Student: How does a binder grip a site made mostly of strands, where backbone groups need hydrogen-bond partners and greasy side chains lie among polar and charged ones?

Tutor: It has to repay the cost of stripping water from the polar groups while covering the nonpolar ones. That is the problem set by this YtkA-like domain-containing protein from Chloroflexota. Every structure and every shift in binding we discuss is a computed prediction, unchecked by experiment.

Student: The target's sequence is: MRNLLIIILLLTLVGCRESAQPTPTRAPDAPRLILEVDPDPPAVGEAALLITLTAPDGQPIDGAQITVRGDMNHAGMQPVMGLSAGSESGVYRVPFRWTMGGDWIITVTASLPDGAQIVETFDLSVES

The starting minibinder, 75 residues long, is: DEIEIEDQEIYFYRDGDELSLILPGEFEFRGRTYEMSAADVLRVFQRLRERSSVEEIAESGGEEFLEEVERVRRQ

Modelled complex:
């Protein structure tokens, strides 16, 4: 009985093709960009944005230039931009300032040493 | 180290030989209003660092950055 079940299971699992579904949410060969904020949760005042760049194989990416633009959907408010040129182990610190509480759209642009560019957008709520 | 250009909410941070900055998207300098994209900011900073040392930029209190904005926007 056990040997027959193993044979049947193996025959049904010849459809290892069933597990061939592509990973749908992200291109597997693209670098990853992760945003962390300090303080977290973010509040009006001085802040830092920590951007982690990682190659598809998990290795850190250093030597990029990071520019951040923060936009608020609020009449009369100016965007805030931050810039960093330095990193350690793929982590970039961008000085920032939350000028108002509310909903922010953060656009992170990373210009890589090989000339490639990564643009990622993040939504954040900033406490007053 | 932190350098602030008062009244414009422009901040420079020095860490050794590196500068970082915070800049509003729109500001005034020498009677003109400038609107800067992230690409504009990066271009200005790269040009400034080709021409000026970190020490020179810091000693100017950020004025060299604003002068470089003026030069780039004329190109």
């Amino acid at each position: 009985m056990r040997n027959l079940l193993i044979i049947i299971l193996l025959l049904t699992l010849v459809g290892c093709r069933e597990s061939a579904q592509p990973t749908p949410t992200r291109a597997p060969d693209a670098p990853r960009l992760i945003l962390e904020v300090d303080p977290d949760p973010p509040a009006v005042g001085e802040a830092a944005l920590l951007i982690t760049l990682t190659a598809p194989d998990g290795q850190p990416i250093d030597g990029a230039q990071i520019t951040v633009r923060g936009d608020m959907n609020h009449a009369g408010m100016q965007p805030v931009m931050g810039l960093s040129a330095g990193s350690e182990s793929g982590v970039y610190r961008v000085p920032f300032r939350w000028t108002m509480g509310g909903d922010w759209i953060i656009t992170v642009t990373a210009s890589l040493p090989d000339g490639a560019q990564i643009v990622e957008t993040f939504d954040l709520s900033v406490e007053s | 180290d932190e350098i602030e250009i008062e009244d414009q909410e422009i901040y420079f941070y020095r860490d050794g030989d590196e500068l970082s900055l915070i800049l509003p998207g729109e500001f005034e300098f020498r009677g003109r209003t400038y609107e800067m994209s992230a690409a504009d900011v990066l271009r200005v900073f790269q040009r400034l660092r080709e021409r000026s040392s970190v020490e020179e930029i810091a000693e100017s209190g950020g004025e060299e950055f604003l002068e470089e904005v003026e030069r780039v926007r004329r190109q």

How do they meet?

Tutor: The binder's third strand pairs with a target strand, Leu21 and Leu23 making backbone hydrogen bonds to target Leu83 and Met81. The binder's first helix lies over target Gln65, Thr67 and Leu83. Each round makes swaps in the best binder so far, the incumbent, and is compared with it.

Student: What does S20V do?

Tutor: It ranks lower. Binder Ser20, in the third strand, hydrogen-bonds to the backbone of target Leu83 and rests against Pro95. Valine lacks the hydroxyl and is bulkier, either of which may explain why the variant cannot be docked reliably.

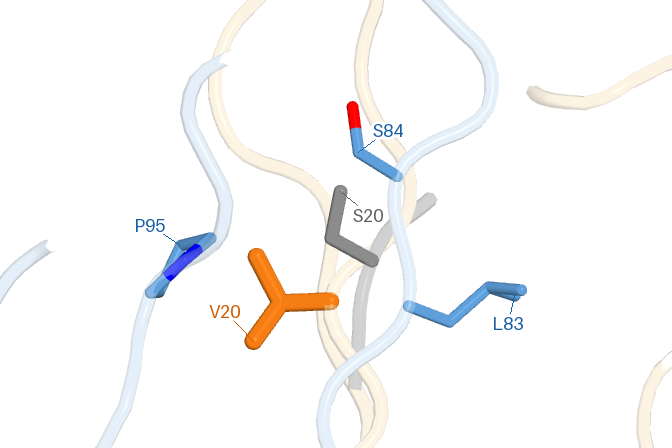
S20V beside target Leu83, Ser84 and Pro95, with the old side chain gray, the new one orange and target residues blue. Only one of the repeated predictions is pictured each time, with dashes for its possible hydrogen bonds; the description keeps to bonds found in a majority of the models.

Student: And E26D+A38I?

Tutor: The calculation disfavors the pair. Binder Glu26, in the fourth strand, bonds through its backbone to target Gln78, while Ala38 in the first helix touches target Thr67. The swaps shorten an acid and enlarge a small side chain. No trustworthy complex results, and the blame cannot be divided.

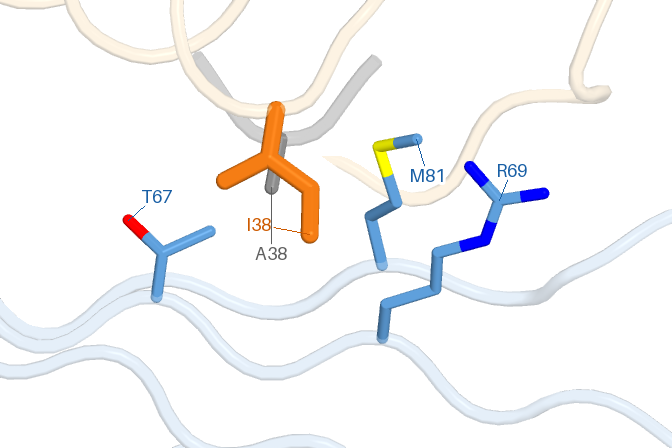
A38I with target Thr67, Arg69 and Met81.

Student: What about S20I?

Tutor: This ranks lower too, with no dependable placement. Like valine, isoleucine suits strands in general but cannot make serine's hydrogen bond to target Leu83. The spot seems to prefer something small or polar.

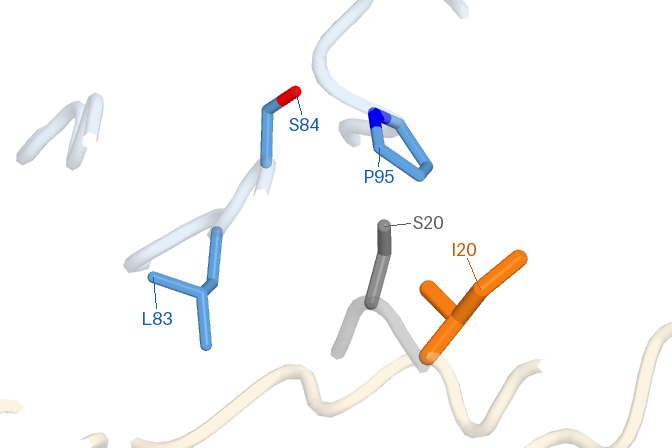
S20I near target Leu83, Ser84 and Pro95.

Student: How does S37A fare?

Tutor: It is disfavored. Ser37, in a binder loop, only grazes target Arg69 and Met81, so the contacts do not explain why docking becomes uncertain. Serine just ahead of a helix often caps it, and alanine might remove that support.

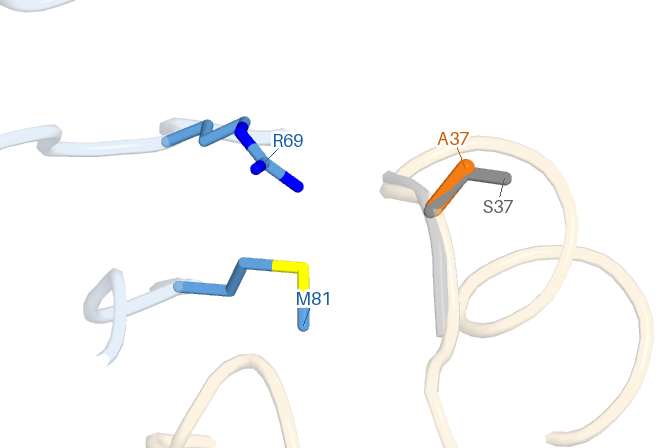
S37A laid onto the earlier pose, by target Arg69 and Met81.

Student: What comes of L21F+F45Y?

Tutor: It ranks about level, so it is not kept. Binder Phe21 retains leucine's backbone pairing and packing with target Leu83. In the helix, Phe45 lies against that same leucine, whereas Tyr45 only brushes target Gln65. Binder Val41 and Leu42 gain contact with target Thr67, and the backbone of binder Met36 bonds to target Arg69, so gains and losses may cancel.

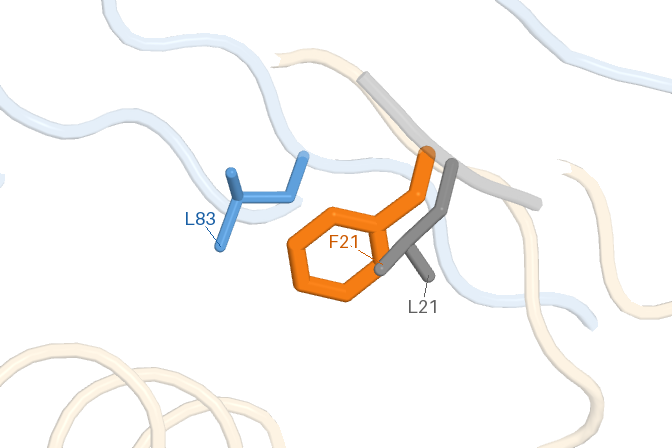
L21F next to target Leu83.

Student: What about E18S?

Tutor: The ranking hardly moves. Binder Glu18, in the third strand, touches target Ala85 and hydrogen-bonds to the Gly86 backbone. Serine keeps that bond, leans on Gly86 and adds a bond to target Ser84, apparently an even trade.

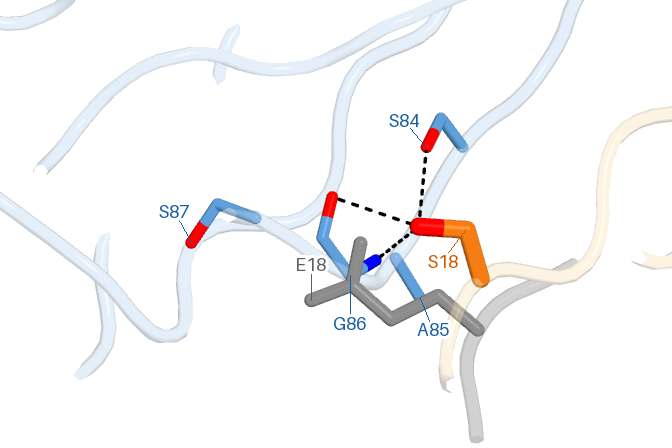
E18S with target Ser84, Ala85 and Gly86, the old binder laid onto the new pose.

Student: And removing that side chain with E18G?

Tutor: Roughly a tie again. Gly18 has no lasting contact, the binder shifts, and it loses both Leu21's backbone bond to target Leu83 and Leu23's packing against target Met81. The contacts do not explain why this costs so little. Neither swap of Glu18 is carried forward.

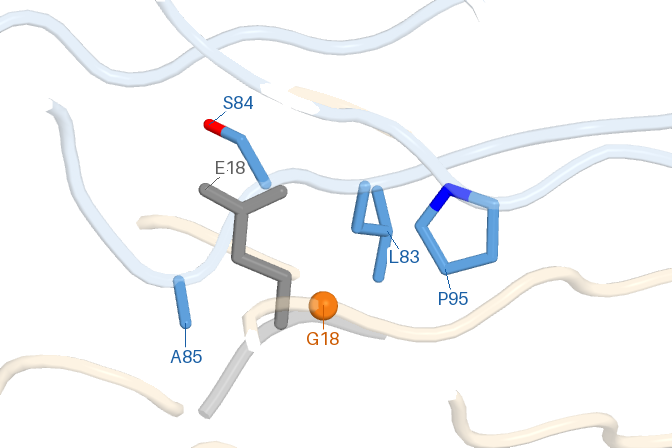
E18G near target Leu83, Ser84 and Ala85, the old binder laid onto the new pose.

Student: How does G25F+A38S compare?

Tutor: It is neither favored nor disfavored, and the incumbent stays. In a binder loop, Phe25 preserves glycine's backbone bond to target Pro79 and lays its ring against Pro79 and Arg69. Binder Phe45 also reaches target Ala85. However, Ser38 only skims target Thr67, where alanine sits snugly, which may offset those additions.

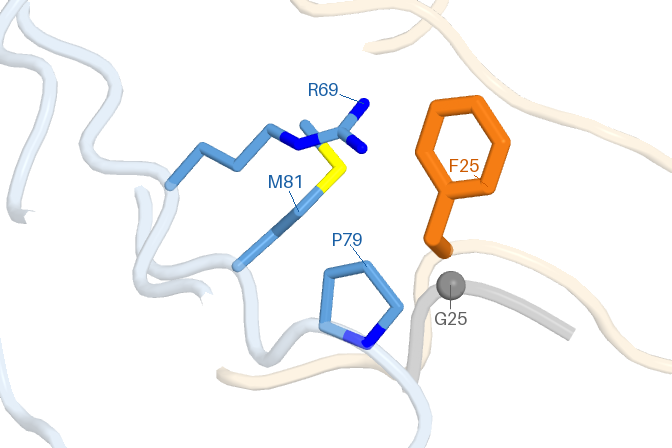
G25F with target Arg69, Pro79 and Met81.

Student: What happens with L21H?

Tutor: It ranks lower, and the model cannot place the binder with confidence. Binder Leu21 both pairs with target Leu83 and covers its side chain. Since phenylalanine is tolerated here alongside F45Y, histidine's polarity is a likelier problem than its ring.

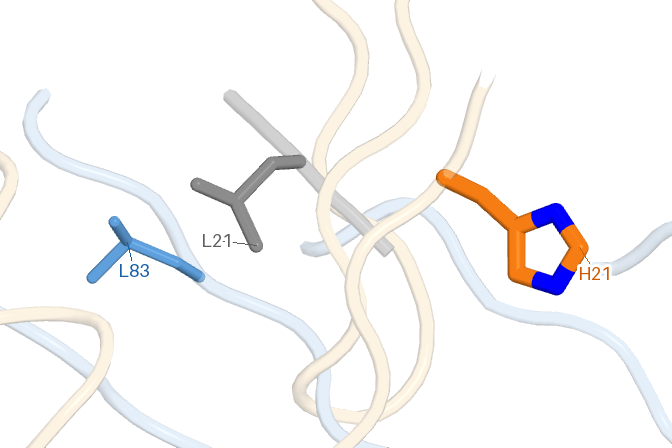
L21H laid onto the earlier pose, beside target Leu83.

Student: And next door, I22K?

Tutor: The calculation disfavors it. Binder Ile22 nestles against target Pro95 and Phe96, while the lysine variant has no settled arrangement. A positive charge is probably costly on that nonpolar patch, particularly with target Arg97 nearby.

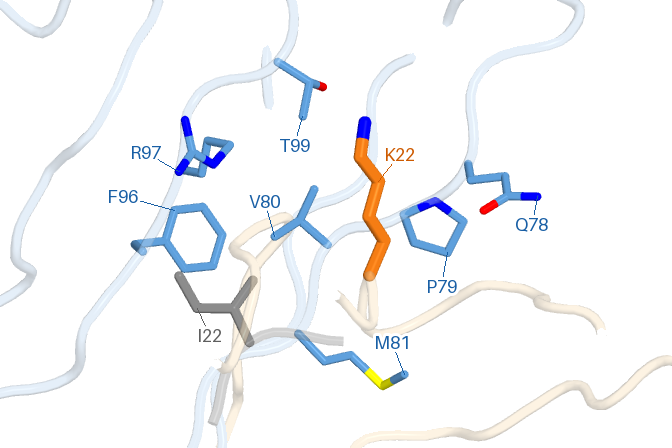
I22K laid onto the earlier pose, near target Val80, Phe96 and Arg97.

Student: What does P24A do?

Tutor: It ranks below the incumbent, with uncertain docking. Binder Pro24 makes only glancing contact with target Gln78, Pro79 and Met81. Its value may lie in stiffening the end of the third strand, between two residues that bond to the target's backbone.

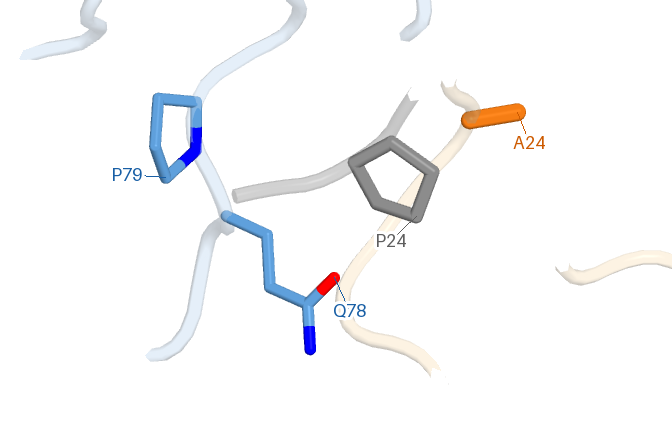
P24A laid onto the earlier pose, by target Gln78 and Pro79.

Student: What about S20M+I22W?

Tutor: This is disfavored. Binder Ser20 and Ile22 both touch target Pro95, and enlarging them together leaves no credible complex. Crowding could pry the strands apart, and serine's hydroxyl is gone too, but this round cannot separate the causes.

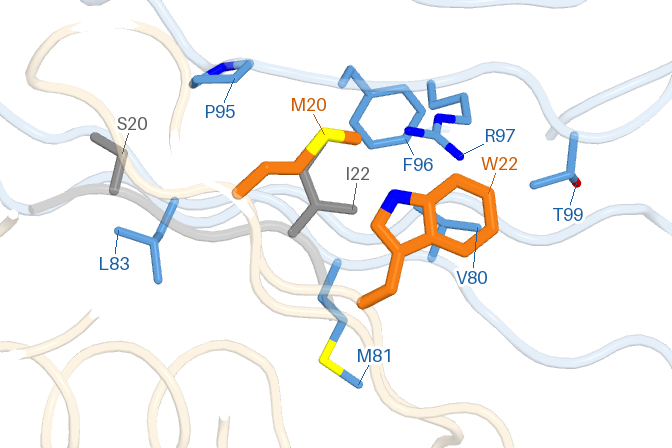
S20M+I22W with target Val80, Leu83, Pro95 and Phe96.

Student: How does A38E fare?

Tutor: It ranks higher and becomes the incumbent. Where binder Ala38 simply touches target Thr67, glutamate extends along target Arg69 and forms a salt bridge with it. Pairing that positive charge is the likely source of the predicted gain.

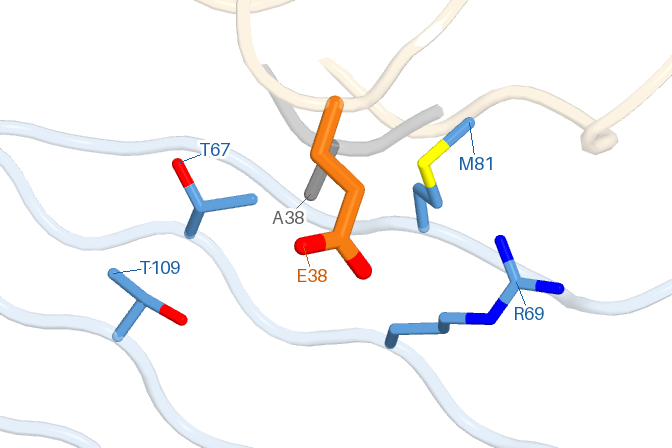
A38E among target Thr67, Arg69, Met81 and Thr109.

Student: On that background, what does A58L do?

Tutor: The calculation favors it, and it is carried forward. Position 58 is in the binder's second helix, and neither residue keeps contact with the target. Elsewhere, binder Glu18 gains packing against target Ala85 and loses its bond to Gly86. That hardly explains the result, though leucine might steady the binder's own fold.

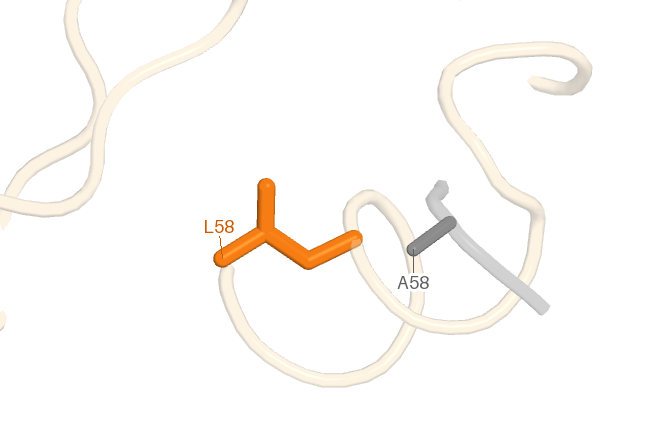
A58L, the old binder laid onto the new pose, with no target residue close enough to draw.

Student: And E18D+F45Y?

Tutor: The pair ranks higher, and both swaps join the incumbent. Binder Asp18 largely withdraws from target Ala85 and Gly86, while Tyr45 keeps phenylalanine's contact with target Leu83 and spreads onto Gln65 and Ala85. Binder Asp15 and the Gly25 backbone gain hydrogen bonds to target Ser84 and Gln78 respectively, and binder Ile22 reaches target Arg97. In exchange, binder Leu23 and Glu38 lose their packing against target Met81 and Thr67. Tyrosine's wider coverage may help, but F45Y is never tested alone and only ties when combined with L21F, so the credit belongs to the pair.

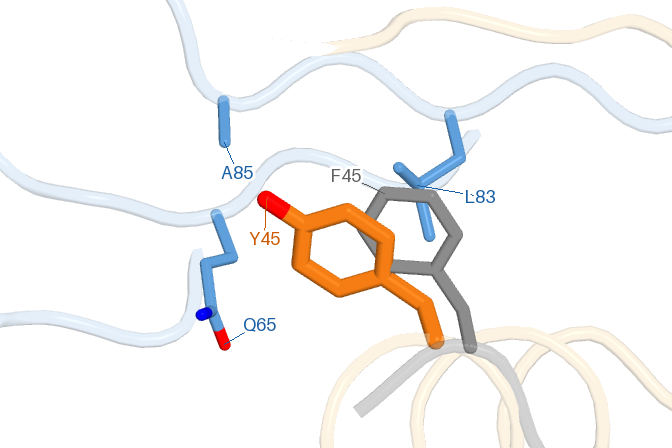
F45Y with target Gln65, Leu83 and Ala85.

Student: What comes of L23Q+E38D?

Tutor: It ranks far lower, without a reliable complex. Binder Leu23 pairs with the backbone of target Met81, and Glu38 holds the salt bridge to target Arg69. Glutamine makes the strand more polar, and aspartate may be too short for the bridge. Either or both could be responsible.

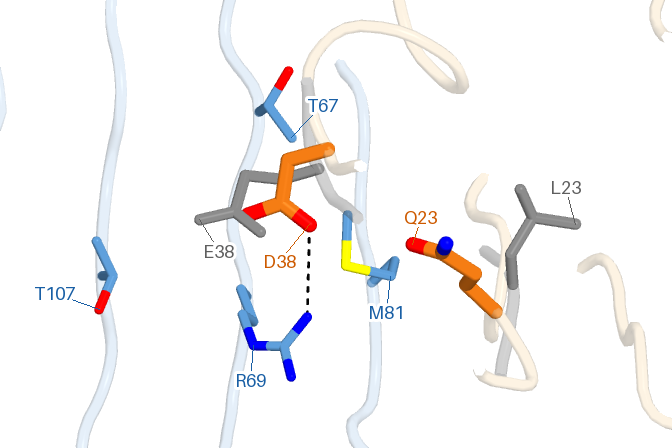
L23Q+E38D near target Thr67, Arg69 and Met81.

Student: What about Q46F?

Tutor: It is strongly disfavored. Gln46, in the binder's first helix, hydrogen-bonds to target Gln65. Phenylalanine cannot, and scarcely reaches Gln65 or Ser84. Binder Tyr45 also slips off target Gln65 and Ala85, and Ile22 off target Arg97, although Leu23 and Glu38 regain their lost packing. The glutamine bond may help seat the helix.

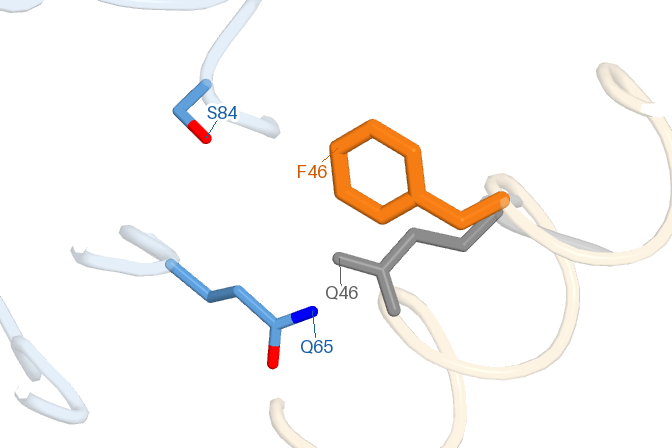
Q46F by target Gln65 and Ser84, the old binder laid onto the new pose.

Student: How does D18R compare?

Tutor: It ranks far below the incumbent, and its docking is doubtful. Binder Asp18 has only faint contact with target Ala85 and Gly86, so lost contacts explain little. Given that glutamate, serine and glycine are tolerated earlier, arginine may be too bulky or be repelled by target Arg93.

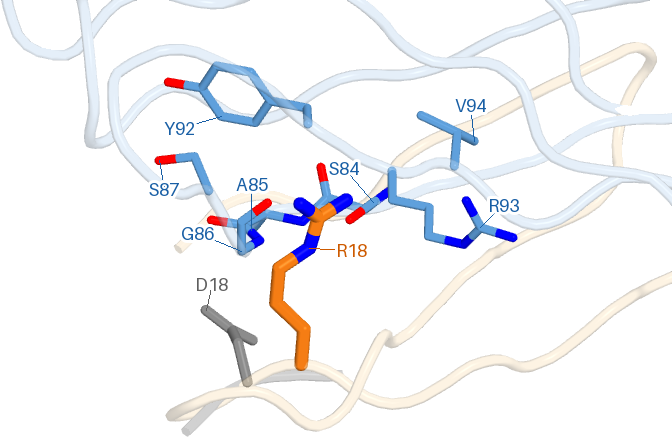
D18R laid onto the earlier pose, near target Ala85, Gly86 and Arg93.

Student: And L23M+E38Y?

Tutor: The calculation heavily disfavors it and finds no convincing placement. Tyrosine cannot replace binder Glu38's salt bridge to target Arg69, and methionine changes the residue paired with target Met81. Both rounds that remove Glu38 also change Leu23, so neither isolates the cause.

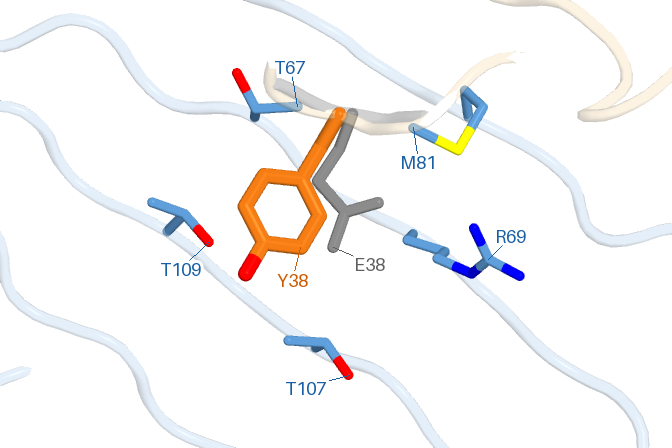
E38Y with target Thr67, Arg69 and Met81.

Student: Which design stands best overall?

Tutor: The one carrying E18D+A38E+F45Y+A58L. It ranks far higher than the start, and its interface is predicted with confidence. Its sequence is: DEIEIEDQEIYFYRDGDDLSLILPGEFEFRGRTYEMSEADVLRVYQRLRERSSVEEILESGGEEFLEEVERVRRQ

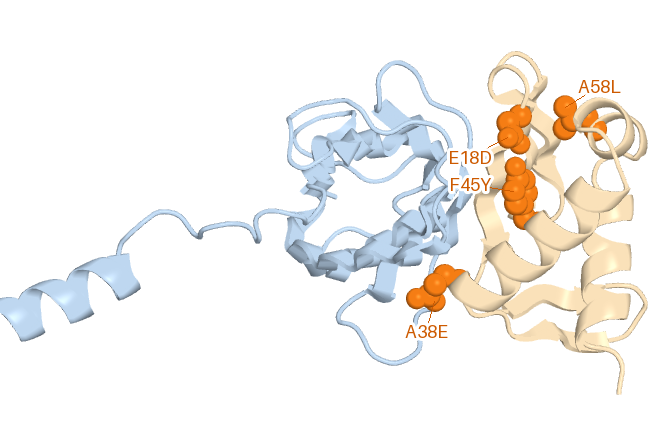
The final complex, target pale blue and binder pale orange, with side chains that differ from the start as orange spheres.

Student: So what does this target want from a binder?

Tutor: The predictions favor backbone pairing from binder positions 21, 23 and 25 to target Leu83, Met81 and Pro79. Along that strand they prefer a small serine at 20, a nonpolar residue at 21, isoleucine at 22 against target Pro95 and Phe96, and proline at 24. From the helix they favor glutamate at 38 for target Arg69, glutamine at 46 for target Gln65, and an aromatic ring at 45 over target Leu83, with tyrosine favored in company with Asp18. Binder Ser37 and Leu58 seem to help indirectly.

They disfavor larger greasy residues at binder position 20, histidine at 21, positive charge at 18 or 22, phenylalanine at 46, and the tested replacements of Leu23 and Glu38 together. The modelled preference is for nonpolar side chains on the target's nonpolar patches, with polar partners kept for its Arg69 and Gln65.